The target was a GYD domain-containing protein from Pseudomonadota.

Target sequence: MSYVTVSNWNLESWDDSMLGIAQDKFVPMIQALGATTVSMVRTGDLSMMVVTHYPDGETAKIAAEKISEIRSEAAAEFSMSLVSVQAGEVLASG

Starting nanobody, numbered sequentially: EVQLVESGGGLVQTGDSLRLSCAASGSISSAFLVAWFRQAPGKQRELVARVFKSGSTDYADFAKVRFTISRDTAKQTVYLQMSSLRPEDTAVYYCAVFEGLDVYWGQGTQVTVSS

Folding the sequences together gives this model.
């Protein structure tokens, strides 16, 4: 069964370079760890959500330590604060 | 810092094979994985294949049967053997090296598959 993680973030400010760095560094690294889809979603003026799909929970579990390191670096680099992380199996989709 | 140079792309016909090469200017032995990505016009860049430091390999679903990733550790080079090419494989193919929390990219090599 496919597996999804969702992280929510607060930002101190929006930086013009953020999208480029995410596209060239963080998104590819998450993909290389086995994610099938990575979406970075603006949820407010100073808030963002990262939604990551994996083909299964095992892939997500194996990736988890490196993903935690990526989150810490992103927080420091962009002056962002991790608000929450939720994860689970996909029960239905279309 | 490692520099990567892709080569082997070109214009081919449906059903042809190509071998892409990614030559590193220095050691990639500390990278936890090396991968090929591709990006077609108007689409997001997507993972094609990866090889871990251990030598284990993994592939996107579309690549599992038709593509093979390999590495020559003595030459610091990674290859992507592509067979049974289709027009939908048309894209710029990029090599990427993942080391710690850094990623290094090549310039990309164009693969164009005509009908």
């Amino acid at each position: 069964m496919s597996y999804v993680t969702v992280s929510n973030w607060n930002l101190e400010s929006w930086d013009d370079s953020m999208l480029g760095i995410a596209q060239d560094k963080f998104v590819p690294m998450i993909q290389a760890l086995g994610a099938t889809t990575v979406s970075m979603v603006r949820t407010g003026d100073l808030s963002m959500m990262v939604v990551t799909h994996y083909p299964d929970g095992e892939t997500a579990k194996i990736a988890a330590e490196k993903i935690s390191e990526i989150r810490s670096e992103a927080a420091a680099e962009f002056s962002m604060s991790l608000v929450s992380v939720q994860a689970g199996e996909v029960l239905a989709s279309g | 810092e490692v520099q990567l140079v892709e080569s082997g792309g070109g214009l081919v016909q449906t059903g042809d094979s190509l071998r892409l090469s990614c030559a590193a200017s220095g050691s990639i032995s500390s990278a936890f994985l090396v991968a090929w990505f591709r990006q077609a016009p108007g689409k997001q860049r997507e993972l094609v294949a990866r090889v871990f430091k251990s030598g284990s390999t993994d592939y996107a679903d579309f690549a599992k049967v038709r593509f093979t990733i390999s590495r020559d550790t003595a030459k610091q080079t990674v290859y992507l053997q592509m067979s049974s090419l289709r027009p939908e494989d048309t894209a710029v193919y990029y090599c990427a090296v993942f080391e710690g929390l850094d990623v290094y990219w090549g310039q990309g090599t164009q693969v164009t598959v005509s009908s």

All structures and effects on binding described here were computed, and none was measured in an experiment.

The first variant carried D102E in CDR3, where the aspartate formed a salt bridge with target K25 but lay near the like-charged target E73. Predicted binding was essentially unchanged, so the starting design remained the reference. Glutamate kept the salt bridge and avoided E73, with no evident benefit.

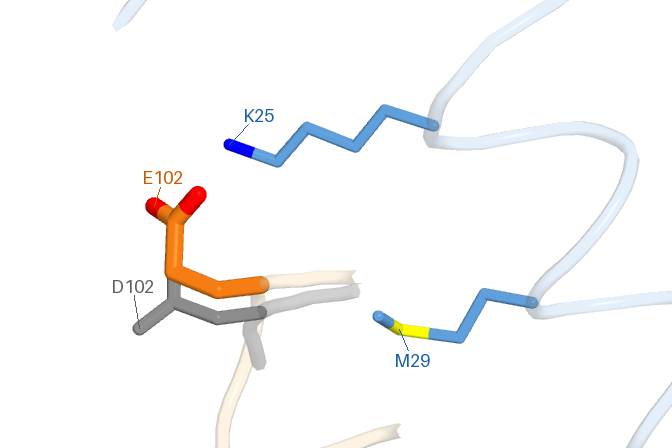
D102E beside target K25 and M29, with the old side chain gray, the new one orange and target residues blue. Dashes in these pictures mark polar contacts in a single prediction; the text counts only contacts that most of the models share.

L33F/R50Q changed a CDR1 leucine and a CDR2 arginine that both rested against target A32, with the arginine also hydrogen bonding to the backbone of target A32 and L33. Predicted binding became much weaker, and the complex could not be modelled reliably. Added bulk, lost hydrogen bonds or both may have been responsible.

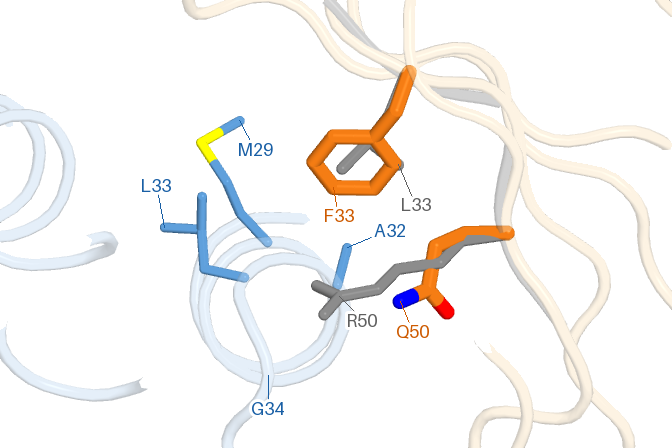
L33F/R50Q laid onto the reference pose, with target M29, A32, L33 and G34.

F98L replaced the CDR3 ring that lay against target P28, M29 and A32. The variant was predicted to bind far more weakly and had no dependable placement on the target. Leucine is also hydrophobic, so this helical patch probably needed the broad, flat shape of the ring.

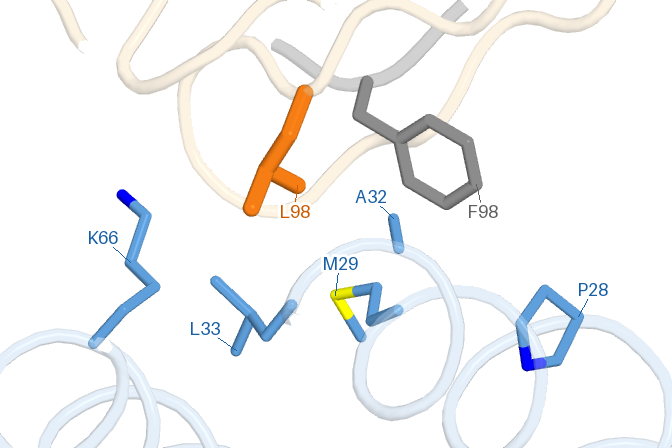
F98L with target P28, M29, A32, L33 and K66.

L33A/F98L paired that replacement with a shortening of the binder leucine next to target A32. Again predicted binding was much weaker, with no trustworthy structure. Since F98L had done this alone, the result said little about the alanine.

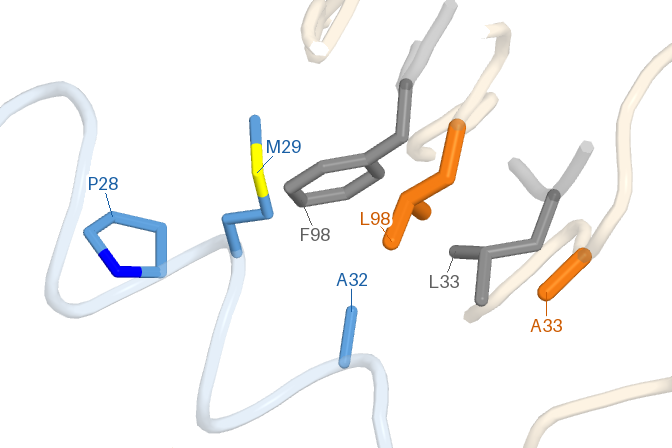
L33A/F98L near target P28, M29 and A32.

V103P altered the CDR3 valine that leaned on target K25. It made predicted binding far weaker and left the binding geometry uncertain. Proline restricts the backbone and lacks an amide hydrogen, so it may have distorted the loop.

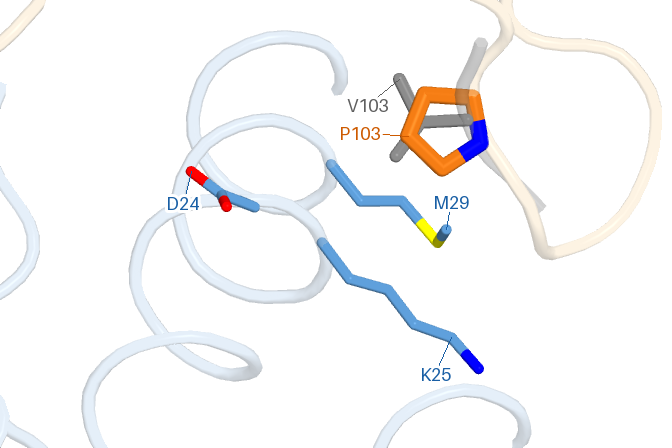
V103P with target D24, K25 and M29.

D102V removed the charge that paired with target K25 and sat near target E73. Predicted binding was weaker. Valine only grazed target M29, and since glutamate had been tolerated, the missing salt bridge was the likely cost.

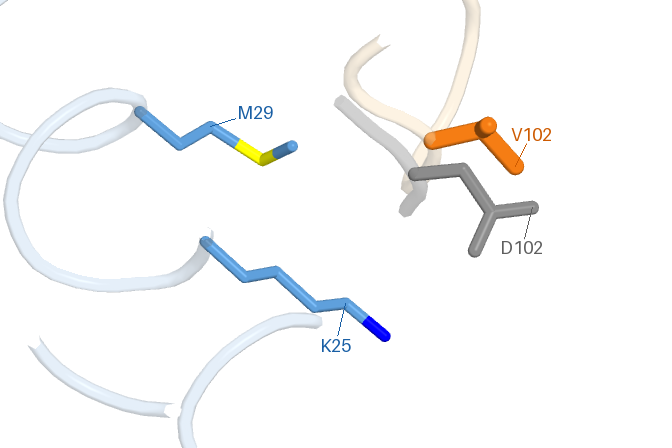
D102V next to target K25 and M29.

L33W put a large aromatic group in place of the binder leucine touching target A32. The result was much weaker predicted binding, without a reliable pose. Crowding seemed plausible, and it could also have contributed in the earlier variant with phenylalanine here.

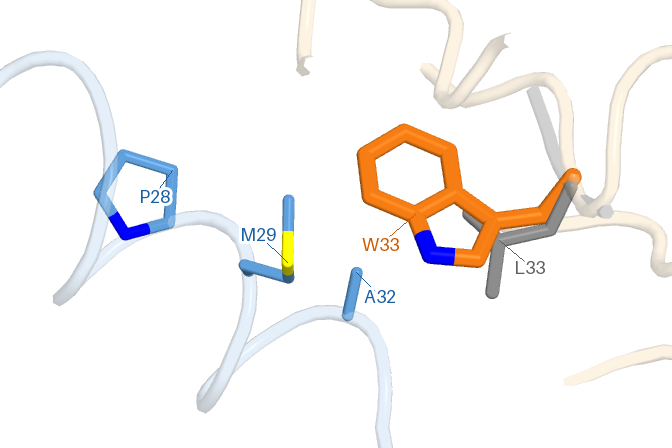
L33W superimposed on the reference pose, with target P28, M29 and A32.

D58G changed a CDR2 aspartate that made no consistent contact with the target. Predicted binding was stronger, and this variant became the reference. Glycine made no steady contact either, but binder F32 now reached target M29, and framework L47 met target A32. The effect was presumably indirect, with a freer backbone or the loss of a charge letting the nanobody settle differently.

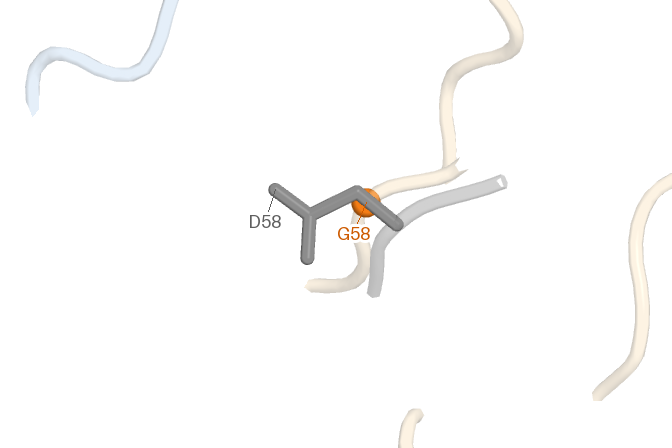
D58G, with no target residue near enough to be drawn.

L33A/G100S trimmed the binder leucine beside target A32 and added a side chain to the CDR3 glycine whose backbone hydrogen bonded to target K66. The pair gave stronger predicted binding and joined D58G in the reference. Serine kept the backbone bond, while the alanine had no stable contact and binder L47 left target A32. Binder F32 gained a contact with target L33. A smaller neighbor may have let that ring seat better, although neither replacement was tested alone.

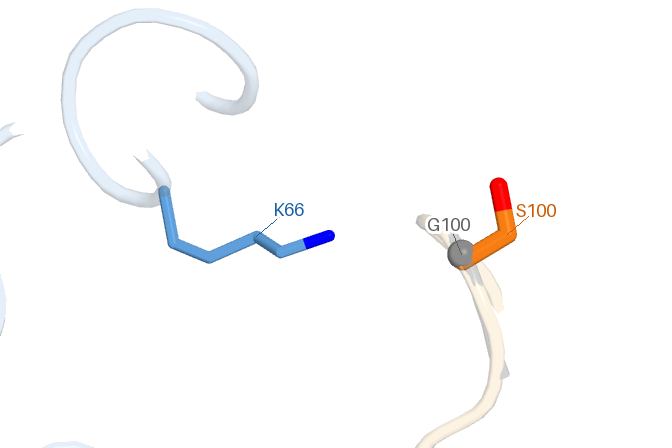
G100S with target K66.

F32I replaced that CDR1 ring, which by now touched target M29, L33 and K66. Binding was predicted to be much weaker. Isoleucine retained only the K66 contact, and binder S100 lost its backbone bond to that lysine. The shorter, branched side chain apparently could not span the hydrophobic patch.

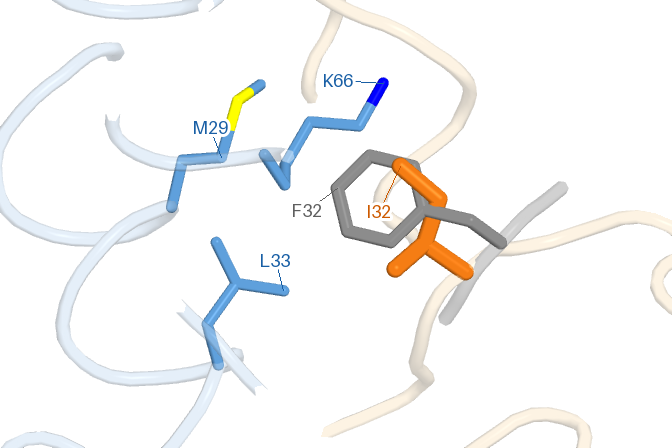
F32I facing target M29, L33 and K66.

V34A/S100G shortened a CDR1 valine with no regular target contact and restored glycine where the binder backbone bonded to target K66. Predicted binding stayed about level, so the reference kept V34 and S100. The bond to K66 persisted, and framework R45 gained one to the backbone of target Q23. This suggested that the serine side chain mattered little, though V34A could have masked an effect.

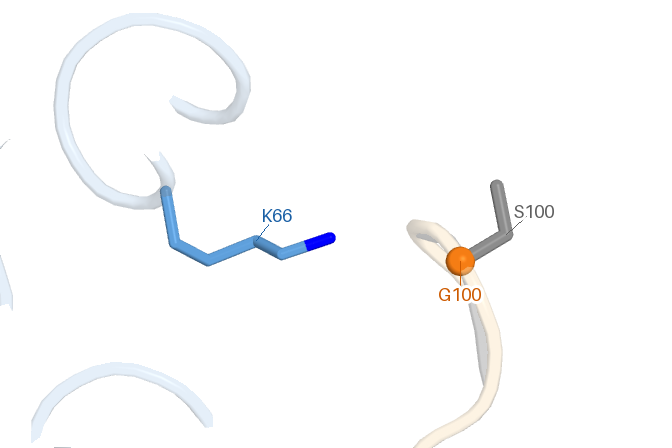
S100G beside target K66.

F52W enlarged a CDR2 ring that lay against target L33 in the reference. Predicted binding grew stronger, and the replacement was carried forward. Tryptophan kept that contact, reached target I62 and hydrogen bonded to the backbone of target A32, while binder R50 lost its own bond to that backbone. The indole probably helped by combining a wider hydrophobic face with an NH donor, which phenylalanine lacks.

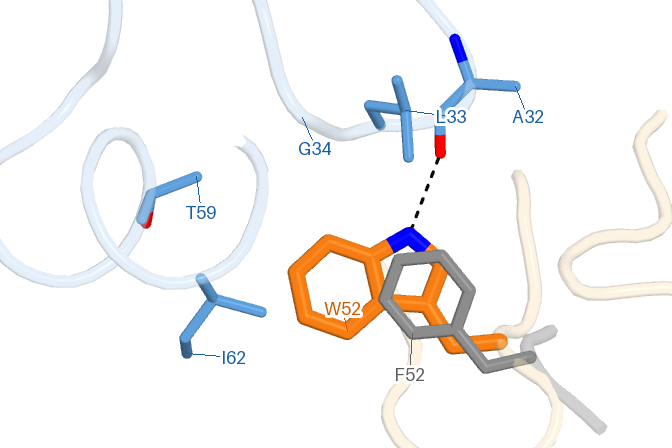
F52W among target A32, L33, G34, T59 and I62.

R50N/V103P changed the binder arginine still resting on target A32 and the valine against target K25. Predicted binding was far weaker, and no credible complex emerged. The proline had been enough to do this in the starting design, so the effect of asparagine could not be judged.

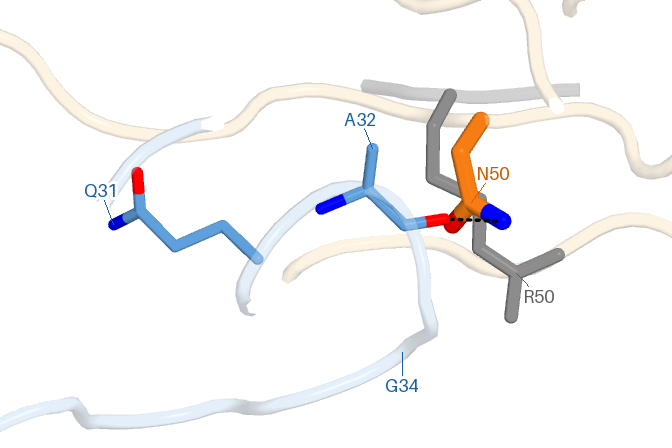
R50N near target Q31, A32 and G34.

F98Y added a hydroxyl to the ring covering target P28, M29 and A32. Even this small addition made predicted binding much weaker and the placement unreliable. Together with the leucine result, it suggested a closely fitted nonpolar site with no room or hydrogen bonding partner for a hydroxyl.

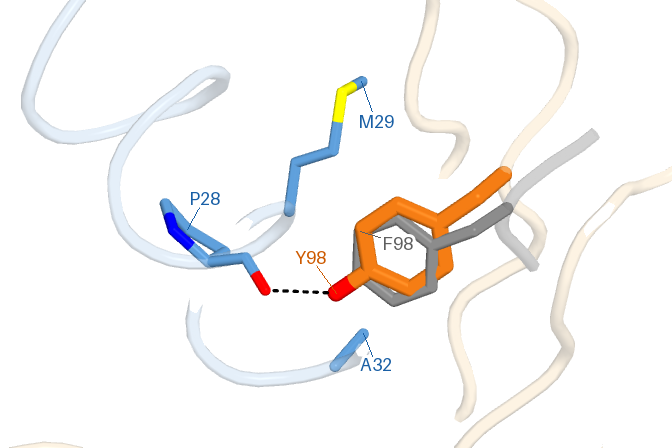
F98Y with target P28, M29 and A32.

L101H/V103Y changed two CDR3 residues. The leucine lay along target E69, I70 and E73 and bonded through its backbone to target K25, which the valine also touched. Much weaker predicted binding followed, with no pose secure enough to show new contacts. Either ring may have fitted poorly where an aliphatic side chain had been.

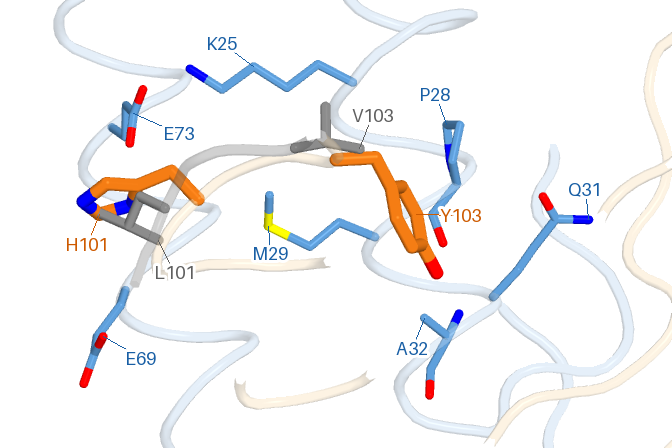
L101H/V103Y laid onto the reference pose, with target residues including K25, M29, E69 and E73.

F98K put lysine in place of the ring on target P28, M29 and A32. Predicted binding was far weaker, and the nanobody's position was again uncertain. A flexible, charged side chain would be expected to lose the ring's packing and be costly to bury on this nonpolar surface.

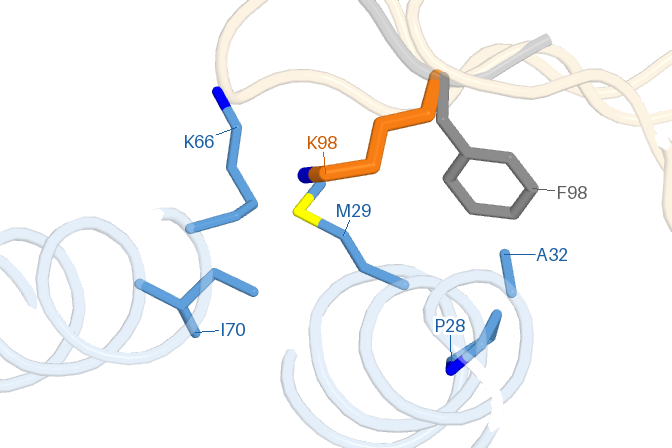
F98K superimposed on the reference pose, with target P28, M29, A32, K66 and I70.

F32A/D102N removed the ring contacting target M29, L33 and K66 and neutralized an aspartate that now only brushed target M29. The variant had much weaker predicted binding. Alanine made no lasting contact, and asparagine scarcely reached target K25. Binder W52 lost its bond to target A32 and its contact with target I62, and binder L101 left target I70. Binder R50 regained its bond to target A32, and binder L101 and V103 met target M29, evidently without compensating. Given F32I, the missing ring was the likelier cause, but D102N may have contributed.

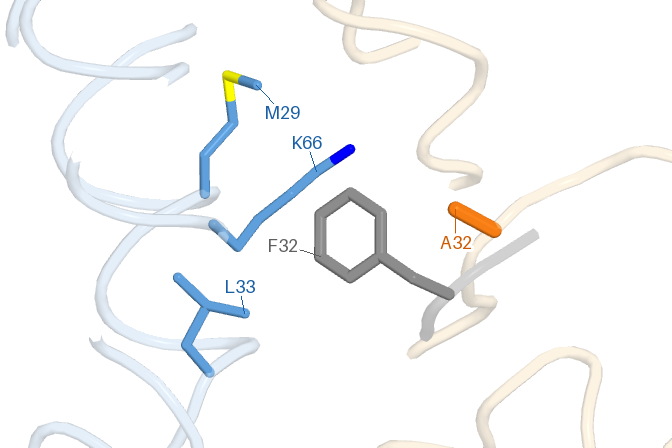
F32A with target M29, L33 and K66.

F32D placed a negative charge where the same ring met target M29, L33 and K66. Predicted binding came out far weaker, although the aspartate formed a salt bridge with K66. Binder W52 still touched target A32 but lost its hydrogen bond there and its contact with target I62. Binder R50 bonded to target A32 again, and binder L101 reached target M29. An ion pair apparently could not replace the ring's hydrophobic packing, which may also have helped hold W52 in position.

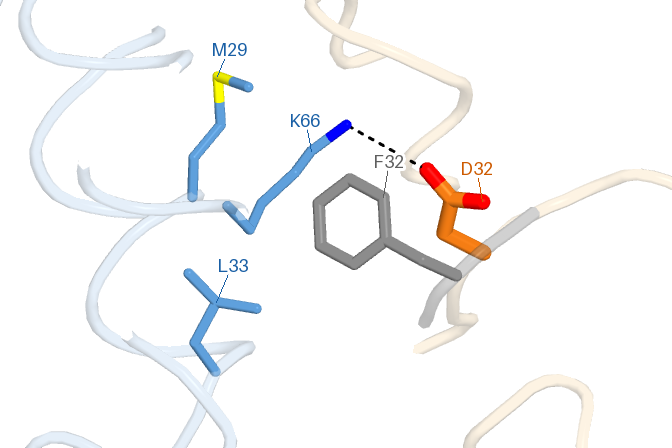
F32D beside target M29, L33 and K66.

The best design overall was L33A/F52W/D58G/G100S, with a confidently modelled interface and much stronger predicted binding than the starting nanobody.

Final sequence: EVQLVESGGGLVQTGDSLRLSCAASGSISSAFAVAWFRQAPGKQRELVARVWKSGSTGYADFAKVRFTISRDTAKQTVYLQMSSLRPEDTAVYYCAVFESLDVYWGQGTQVTVSS

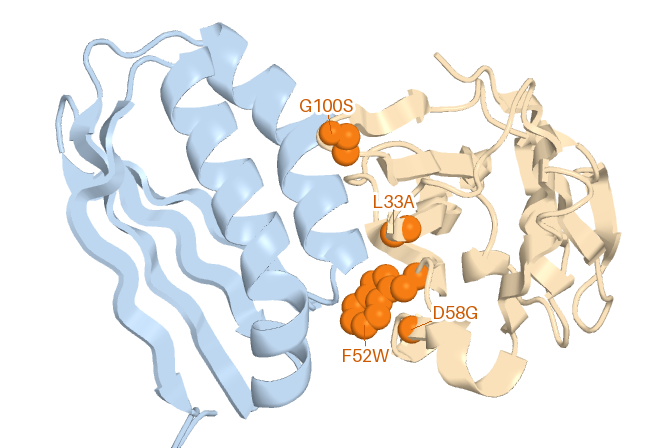
The whole final complex, with the target pale blue, the binder pale orange and side chains that differ from the start as orange spheres.

Against this target, the predictions favored aromatic side chains gathered around the nonpolar helical surface of target P28, M29, A32 and L33. Phenylalanine was preferred over everything tried at binder positions 32 and 98. Tryptophan was preferred at position 52, where it reached target I62 and bonded to the target backbone.

Around that core, the favored design kept aliphatic L101 against target E69, I70 and E73 and V103 against target K25, with the CDR3 backbone bonding to target K25 and K66. Binder R50 stayed against target A32. Framework F37, R45 and W105 covered target D24, P28 and Q31, though they were never varied. Glycine at binder position 58 helped predicted binding, as did alanine at 33 together with serine at 100. An acidic residue at 102 was preferred to valine early on, although its salt bridge was absent from the final model.

The predictions argued against bulk at binder position 33, proline at 103, the histidine and tyrosine pair at 101 and 103, and smaller or more polar side chains at 32 or 98, even one that offered a new salt bridge.